The target is a cyclophilin-like domain-containing protein from Streptococcus, and the sequence shown may be only one domain of it. The binder is an antibody variable fragment, made of one heavy and one light chain.

Target sequence: MFLISIHEERFELQLLDSPAAREFEALLPLTIEMKHVNSNEVYATLGTRFTSEDKKAGQIYAGDLKLWNGEGLVLFYHDFPSQYAYTDLGTVVNVKGLAQALSHSSRVTFMKV

Starting binder, heavy chain then light chain: VH: EVQLQQSGAELARPGASVKLSCKASGYTFAYHFMQWVKQRPGQGLEWIGAIYPDDGDTRYIQNFKGKATLTADKSSSTAYMQLSSLASEDSAVYYCARIGNDYVTGALDYWGQGTSVTVSS VL: DIVMTQSPASLSMAIGEKVTIRCITSTDLIFGVNWYQQKPGEPPKLLISEFGKRAPGVPSRFSSSGYGTDFVFTIENMLSEDVADYYCLQSEGRLRTFGGGTKLEIK

Backbone model:
């Protein structure tokens, strides 16, 4: 099981079975200070290049975890259409409270249980 | 080493207020919820609530809303709990405890020594 | 609020016996329960965090298991130093709730 911890609230994360997701898993546990962008997402660069397979998103959902430009970690907390391309990493299983937790803290911990 | 040092015993009359303190050291005080727990003589543990010192966000169990008020002072690394409208059922030992840094659980890994509050007429 | 029903309320065991304490919850827990030990005159001490992870320095004779609404704490081979009160705690969401506690004594 994978978890995200924000403002000491925990959210279950499902990672894909993909090269990028496995490379991300290898960095866990990871605590990172992220920045709010467009009032829709938090972003941070991971300082490494990942194997990526960018696809146009079409529709973003709250809880989507994606990779931007092979190195940027993005966690979305709103639903919206997008014309940008990302590599998918995974999704948050239940997004209830996610946006509220991120409004208190953008320090995000990713972990494997 | 993480330490939580609580203020000394309190004697109070019914209807009064007391303010308890919990001074933290050995970790980054601002970024851990500080928890408060009540234990009446010979009885079990009762969770009161928590405060996030960085932004003052609070959480209370329903029974303590209006009874307990949690605050924190980041500059002194001290959390406070004020108990208002004291009654005999408020006579107890009160603990502070912090949420752990293990990234896996919501466990309370370090506890203060406790503060005794006695309410008597 | 999530209700935690802990049993038994008290238990007398001989040295070397197996101790079993249960916590039943009013709703399913995804993350499980935490277990605390409290000796007379001392604050509580974390023994086992969620997912059955023992705190540093806690002997392997202490363990926990369960899922959903039914959680069990076990001491294999009770020792005299295990005389204490024991509590389960849920930290599923924003609020926490203790079980009623179990007083463990030597028979």
């Amino acid at each position: 099981m994978f978890l995200i911890s924000i403002h000491e609230e925990r959210f279950e994360l499902q990672l894909l079975d993909s090269p990028a997701a496995r490379e991300f898993e290898a960095l866990l546990p990871l605590t990172i200070e992220m920045k709010h962008v467009n009032s829709n997402e938090v972003y941070a660069t991971l300082g490494t290049r990942f194997t990526s397979e960018d696809k146009k998103a079409g529709q973003i959902y709250a809880g989507d975890l994606k990779l931007w430009n092979g190195e940027g970690l993005v966690l979305f907390y709103h639903d919206f259409p997008s014309q940008y391309a990302y590599t998918d990493l995974g999704t948050v299983v239940n997004v209830k409270g996610l946006a509220q937790a991120l409004s208190h803290s953008s320090r995000v911990t990713f972990m494997k249980v | 080493e993480v330490q939580l040092q609580q203020s000394g015993a309190e004697l109070a009359r019914p209807g009064a207020s007391v303010k308890l303190s919990c001074k933290a050291s050995g970790y980054t005080f601002a970024y851990h919820f500080m928890q408060w727990v009540k234990q009446r003589p010979g009885q079990g543990l009762e969770w009161i609530g928590a405060i996030y010192p960085d932004d003052g966000d609070t959480r209370y169990i329903q029974n303590f809303k209006g009874k307990a008020t949690l605050t924190a002072d980041k500059s002194s690394s001290t959390a406070y709990m004020q108990l208002s409208s004291l009654a005999s059922e408020d006579s107890a030992v009160y603990y502070c405890a912090r949420i752990g840094n293990d990234y896996v659980t919501g466990a309370l890994d370090y506890w203060g020594q406790g503060t005794s509050v006695t309410v008597s007429s | 609020d999530i209700v935690m029903t802990q049993s038994p309320a008290s238990l007398s065991m001989a040295i070397g016996e197996k101790v079993t304490i249960r916590c039943i919850t009013s709703t399913d827990l995804i993350f499980g329960v935490n277990w605390y030990q409290q000796k007379p005159g001392e604050p509580p001490k974390l023994l086992i965090s969620e997912f059955g992870k023992r705190a540093p320095g806690v002997p392997s004779r202490f363990s926990s298991s369960g899922y959903g609404t039914d959680f069990v704490f076990t001491i294999e081979n009770m020792l005299s130093e295990d005389v204490a009160d024991y509590y389960c705690l849920q930290s599923e969401g924003r609020l926490r709730t203790f079980g009623g506690g179990t007083k463990l004594e030597i028979k």

Residues are numbered sequentially along each chain shown. The prefixes H: and L: mark the binder's heavy and light chains, and residues without a prefix belong to the target. Structures and outcomes alike were computed, and no experiment has confirmed any of them.

The site on the target was a mixed surface. Strands supplied most of it: Met1, Leu3, Ser5, the run from Glu9 to Glu12, and Arg107, Met111 and Val113. Loops added His7, Glu8 and Ser105, and helices added Gln100 and His104. A binder therefore faced a greasy patch around Met1, Leu3, Met111 and Val113, next to charged groups such as Glu9, Arg10 and Arg107. In the starting model the light chain covered Leu3, Val113 and Arg10, while the second heavy-chain loop lay over His7 and His104. Each step below made one change to the working design, meaning the best version found up to that point.

The first step was L:F31L, in the first light-chain loop. L:Phe31 had rested against the target's Leu3 and the side chain of Arg10. For L:F31L, the model expected binding to fall, so the working design kept its phenylalanine. No reliable placement emerged for the leucine, so its contacts cannot be read. Leucine is greasy too, but it has no aromatic ring, and that flat surface was probably what the spot missed.

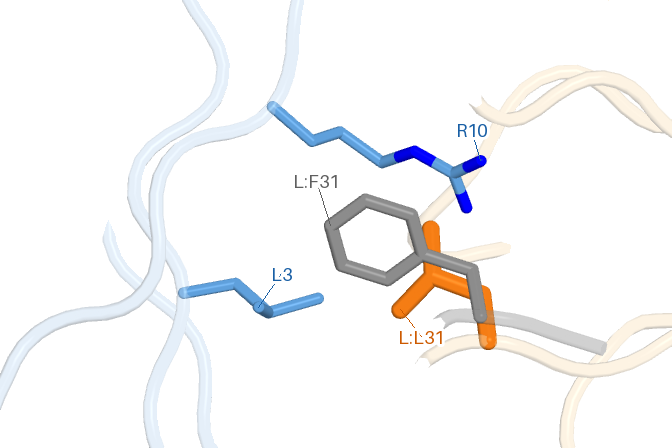
L:F31L laid onto the earlier design's pose, with the old side chain in gray, the new one in orange and the target's Leu3 and Arg10 in blue. Dashes in these pictures mark polar contacts in a single prediction; a bond that most other predictions lack is treated as absent in the text.

The next step was L:F51Y, in the second light-chain loop. L:Phe51 had sat against Leu3 and Val113, on the greasy part of the site. The L:F51Y mutation was predicted to spare affinity for the target. With no gain to carry forward, the working design stayed as it was. In the model the tyrosine touched Met1 and Val113. It kept the aromatic ring, which likely explains why the added hydroxyl cost so little.

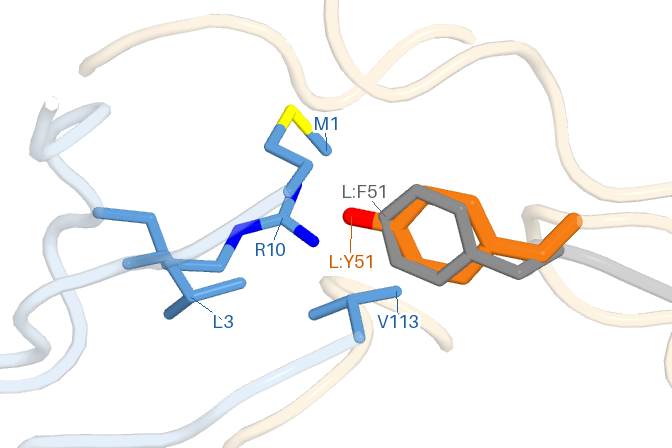
L:F51Y beside the target's Met1, Leu3, Arg10 and Val113.

Then came H:D55L, in the second heavy-chain loop, where H:Asp55 had made a hydrogen bond to the target's His104. Relative to the working design, the predicted affinity was lowered, and by a large margin, so the aspartate stayed. The leucine had no trustworthy pose. Its side chain cannot form hydrogen bonds, so the loss of the link to His104 is the likeliest cause.

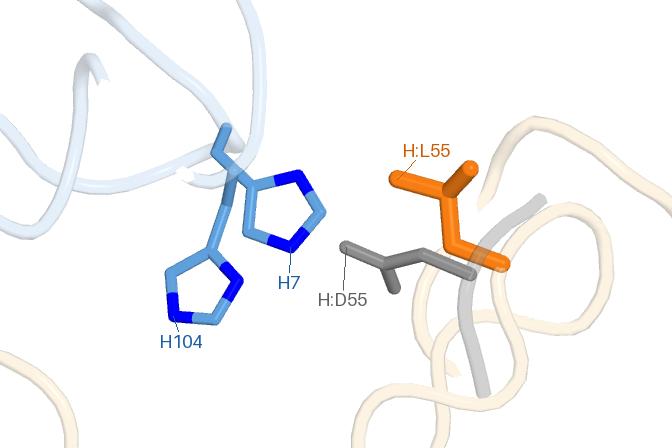
H:D55L beside the target's His7 and His104.

The fourth step, H:T105E, fell in the third heavy-chain loop. H:Thr105 had been a marginal residue, just grazing Arg10. With the working design as the baseline, H:T105E was predicted to lower affinity for the target greatly, and the threonine was retained. A glutamate near an arginine might look promising on charge alone, but the model did not place it confidently. The longer, charged side chain may simply have been hard to fit, though no contact shows this.

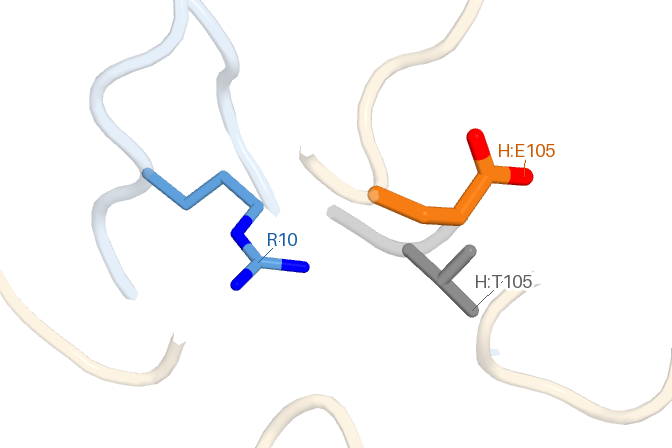
H:T105E beside the target's Arg10.

H:I99V followed, in the same loop. H:Ile99 had lain against the target's Glu8. This change, applied to the binder, yielded a much tighter predicted binder of the target, and H:Val99 was carried forward into the working design. The valine made less contact with Glu8 than the isoleucine had, so the contacts do not account for the gain. Valine is slightly smaller, and relief of crowding is one possibility, but only a guess.

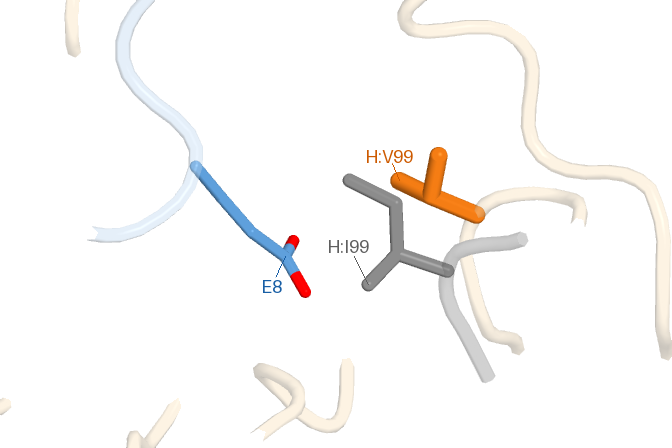
H:I99V beside the target's Glu8.

Two positions further along the loop, H:N101D swapped a neutral side chain for a negatively charged one of nearly the same size. H:Asn101 had held no steady contact with the target. Predicted binding, given H:N101D, dropped steeply, and the asparagine remained. The aspartate did not settle against the target either. H:Val99 now pressed on Glu8, but that did not offset the loss, and the contacts leave the result unexplained. A position can matter in the prediction without visibly touching the target.

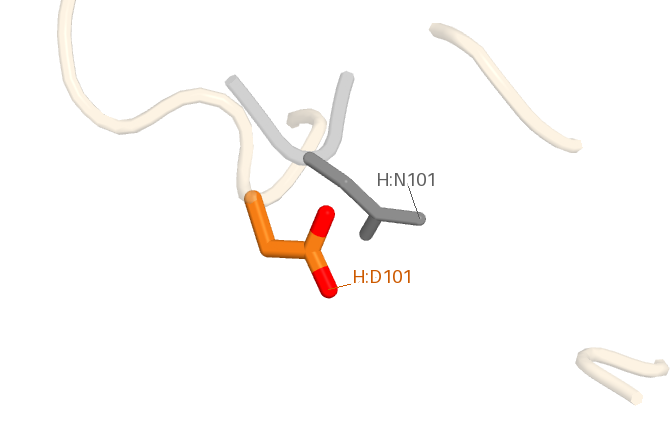
H:N101D, with no target residue close enough to be drawn.

The seventh step, H:V104T, exchanged a greasy side chain for a polar one of similar size. H:Val104 had bonded to Arg10 through its backbone, while its side chain lay against Met111 and Val113. For H:V104T, the model expected binding to fall, and the valine was kept. The threonine lost its steady contact with the target altogether, while H:Tyr31 moved against Arg107 and H:Val99 against Glu8. A polar hydroxyl is probably a poor match for the greasy pair of Met111 and Val113.

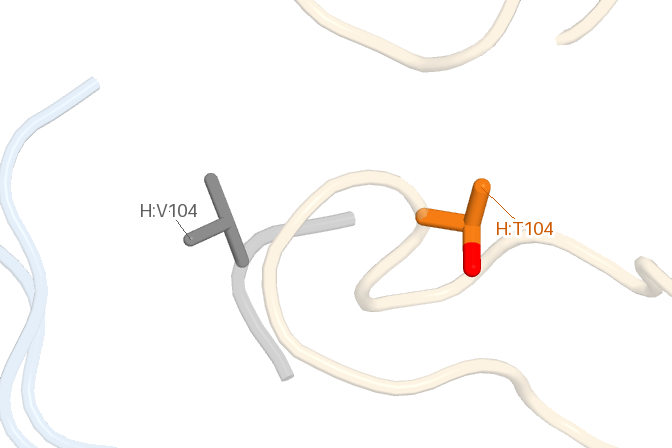
H:V104T, with the old binder laid onto the new pose and no target residue close enough to be drawn.

Next was H:Y52D, back in the second heavy-chain loop, where the ring of H:Tyr52 had stacked up against the target's His7. The H:Y52D mutation was predicted to compromise affinity for the target severely, so the tyrosine stayed. The aspartate did reach His7, with a hydrogen bond as well as close contact. Elsewhere, H:Tyr31 met Arg107, H:Val99 met Glu8, and L:Arg96 formed a salt bridge with Glu8, but H:Phe33 lost its backbone hydrogen bond to Glu8. The likeliest cost was the tyrosine's broad aromatic surface, which a small charged group cannot replace.

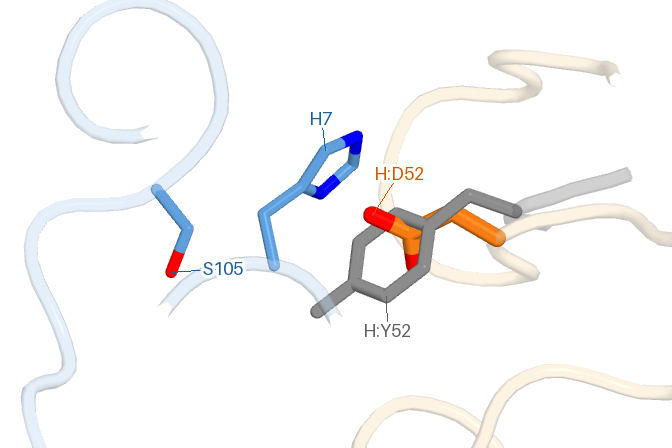
H:Y52D beside the target's His7 and Ser105.

L:F51I returned to the second light-chain loop. In the working design, L:Phe51 now touched Met1, Leu3 and Val113. Relative to that design, the predicted affinity was lowered, again by a wide margin, and the phenylalanine was kept. The isoleucine could not be placed with confidence. It is as greasy as the site seems to want but has no ring. Since tyrosine had been tolerated here, aromaticity looks like the feature that counts.

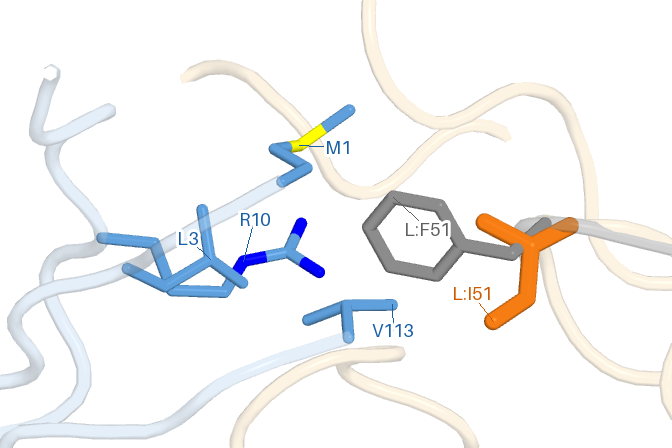
L:F51I beside the target's Met1, Leu3, Arg10 and Val113.

H:Y31D came next, in the first heavy-chain loop. H:Tyr31 had only skimmed the target's Glu8. With the working design as the baseline, H:Y31D was predicted to raise affinity for the target, a clear gain, and H:Asp31 joined H:Val99 in the working design. The aspartate formed a salt bridge with Arg107. Exchanging a weak contact for a pairing of opposite charges is a plausible reason for the improvement.

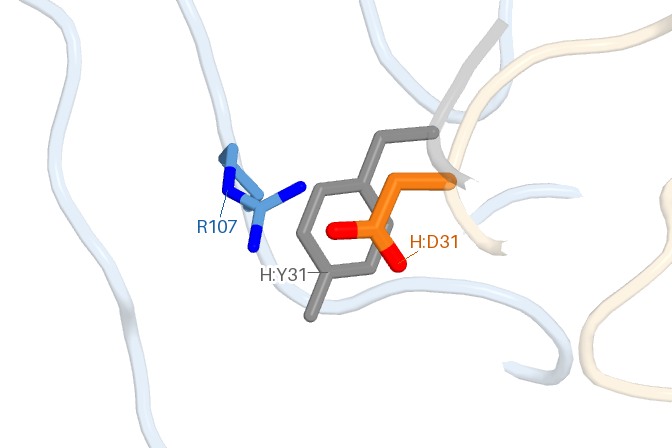
H:Y31D beside the target's Arg107.

The following step, L:F31D, put a negative charge where L:Phe31 touched Leu3 and Arg10. Applied to this binder, it yielded a far looser predicted binder of the target, and the phenylalanine stayed. The pose was too uncertain to show whether the aspartate ever met Arg10. Even if it did, a small charged group would be a poor partner for Leu3, and the ring was gone.

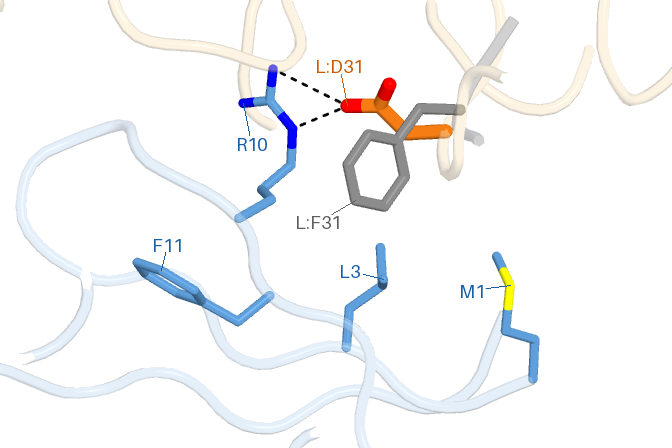
L:F31D beside the target's Met1, Leu3, Arg10 and Phe11.

L:E50I, in the second light-chain loop, removed a charge instead. L:Glu50 had formed a salt bridge with Arg10. Predicted binding, given L:E50I, dropped sharply, and the glutamate was kept. The isoleucine made only slight contact with Arg10. The heavy chain shifted as well: H:Val99 met Glu8, H:Tyr103 made a backbone hydrogen bond to Ser5, and H:Val104 reached Leu3, while H:Phe33 lost its backbone hydrogen bond to Glu8. The missing salt bridge is the simplest explanation, since a greasy side chain cannot balance the charge of Arg10.

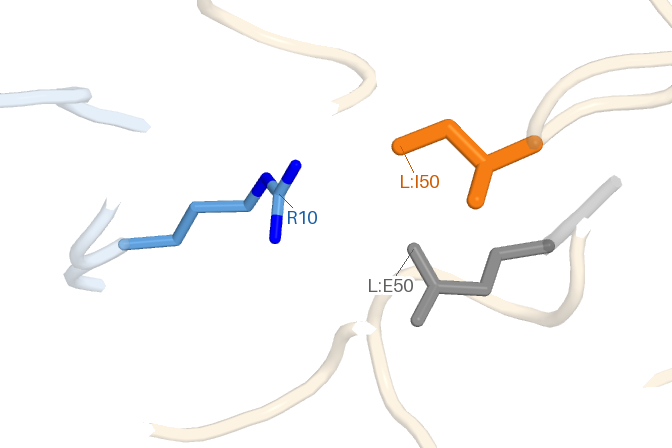
L:E50I beside the target's Arg10.

H:V104T was then tried again, now in a binder that also carried H:Asp31. H:Val104 still had its backbone hydrogen bond to Arg10 and its contact with Met111. For this change, the model once more expected binding to fall, and the valine remained. Here the threonine kept the backbone bond and touched both Met111 and Val113, while H:Val99 moved onto Glu8. Lost contact therefore cannot be the whole story. The polar hydroxyl against a greasy surface is a reason that fits both attempts.

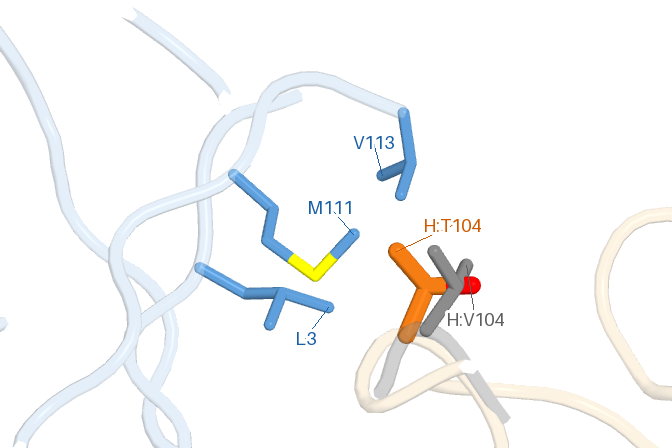
H:V104T beside the target's Leu3, Met111 and Val113.

L:F31Y was the mildest change tried at light-chain position 31, adding one hydroxyl to the ring that lay on Leu3 and Arg10. The L:F31Y mutation was predicted to compromise affinity for the target heavily, and the phenylalanine stayed. The tyrosine had no dependable pose, so its contacts offer no explanation. The added polar group may have been unwelcome beside Leu3, which would make this spot stricter than L:51, where tyrosine was tolerated.

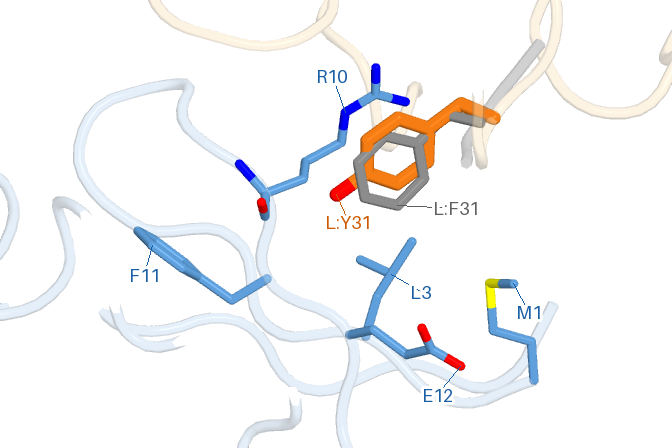
L:F31Y laid onto the earlier design's pose, beside the target's Met1, Leu3, Arg10, Phe11 and Glu12.

L:E50Q kept nearly the shape of L:Glu50 but removed the negative charge that had paired with Arg10. Relative to the working design, the predicted affinity was lowered, by a large amount, and the glutamate was retained. The glutamine was not placed reliably. Because it is so close to glutamate in size, the lost charge is the likeliest culprit, in line with the isoleucine result.

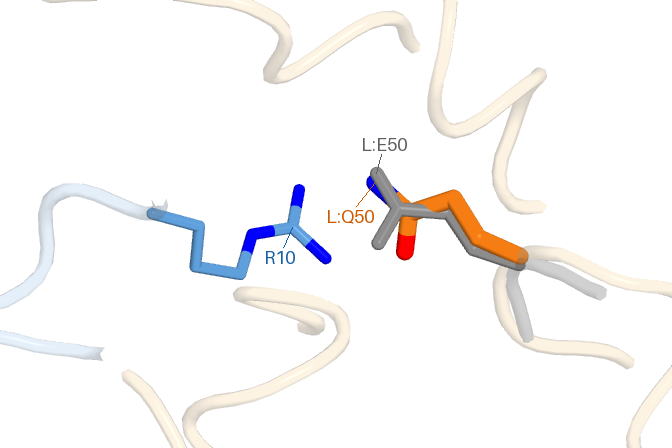
L:E50Q laid onto the earlier design's pose, beside the target's Arg10.

The best design overall was thus the starting binder with two changes, H:I99V and H:Y31D. It was predicted to bind far better than the start, with moderate confidence in its modelled interface.

Final binder, heavy chain then light chain: VH: EVQLQQSGAELARPGASVKLSCKASGYTFADHFMQWVKQRPGQGLEWIGAIYPDDGDTRYIQNFKGKATLTADKSSSTAYMQLSSLASEDSAVYYCARVGNDYVTGALDYWGQGTSVTVSS VL: DIVMTQSPASLSMAIGEKVTIRCITSTDLIFGVNWYQQKPGEPPKLLISEFGKRAPGVPSRFSSSGYGTDFVFTIENMLSEDVADYYCLQSEGRLRTFGGGTKLEIK

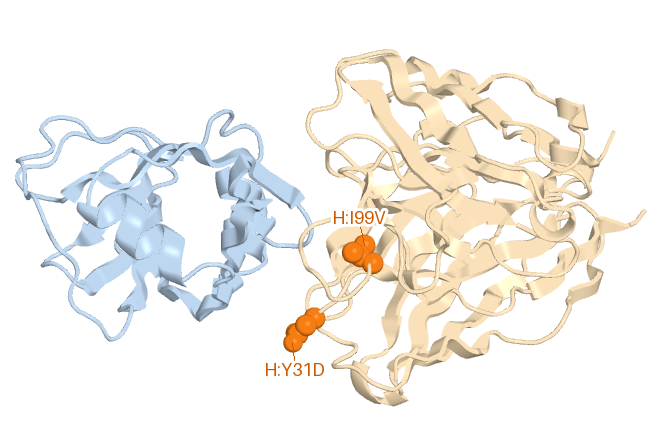
The whole final complex, with the target in pale blue, the binder in pale orange and the side chains that differ from the start as orange spheres.

Taken together, the predictions favor a binder that matches this site patch by patch. Over the greasy strands, they favor an aromatic side chain at L:51, where phenylalanine and tyrosine scored alike and isoleucine did poorly, and phenylalanine itself at L:31, where leucine, aspartate and tyrosine all lost. At H:104 they favor valine over threonine beside Met111. The target's arginines call for negative charge in particular places: glutamate at L:50 for Arg10, where neither isoleucine nor glutamine sufficed, and aspartate at H:31 for Arg107. Near the histidines, the predictions favor tyrosine at H:52 against His7 and aspartate at H:55 for its hydrogen bond to His104.

Negative charge was no general remedy, since acidic residues at H:52, H:101, H:105 and L:31 were all predicted to hurt. In the third heavy-chain loop, valine at H:99 was strongly favored over isoleucine, and asparagine at H:101 over aspartate, for reasons the contacts do not reveal. Other modelled contacts, such as the salt bridges from H:Arg59 and L:Arg94 to Glu9 and the hydrogen bond from H:Asp57 to His7, were never varied, so their importance remains untested. What to avoid, on these predictions, is trading away a ring on the greasy patch, neutralizing the partner of Arg10, or adding charge where no partner is clearly waiting.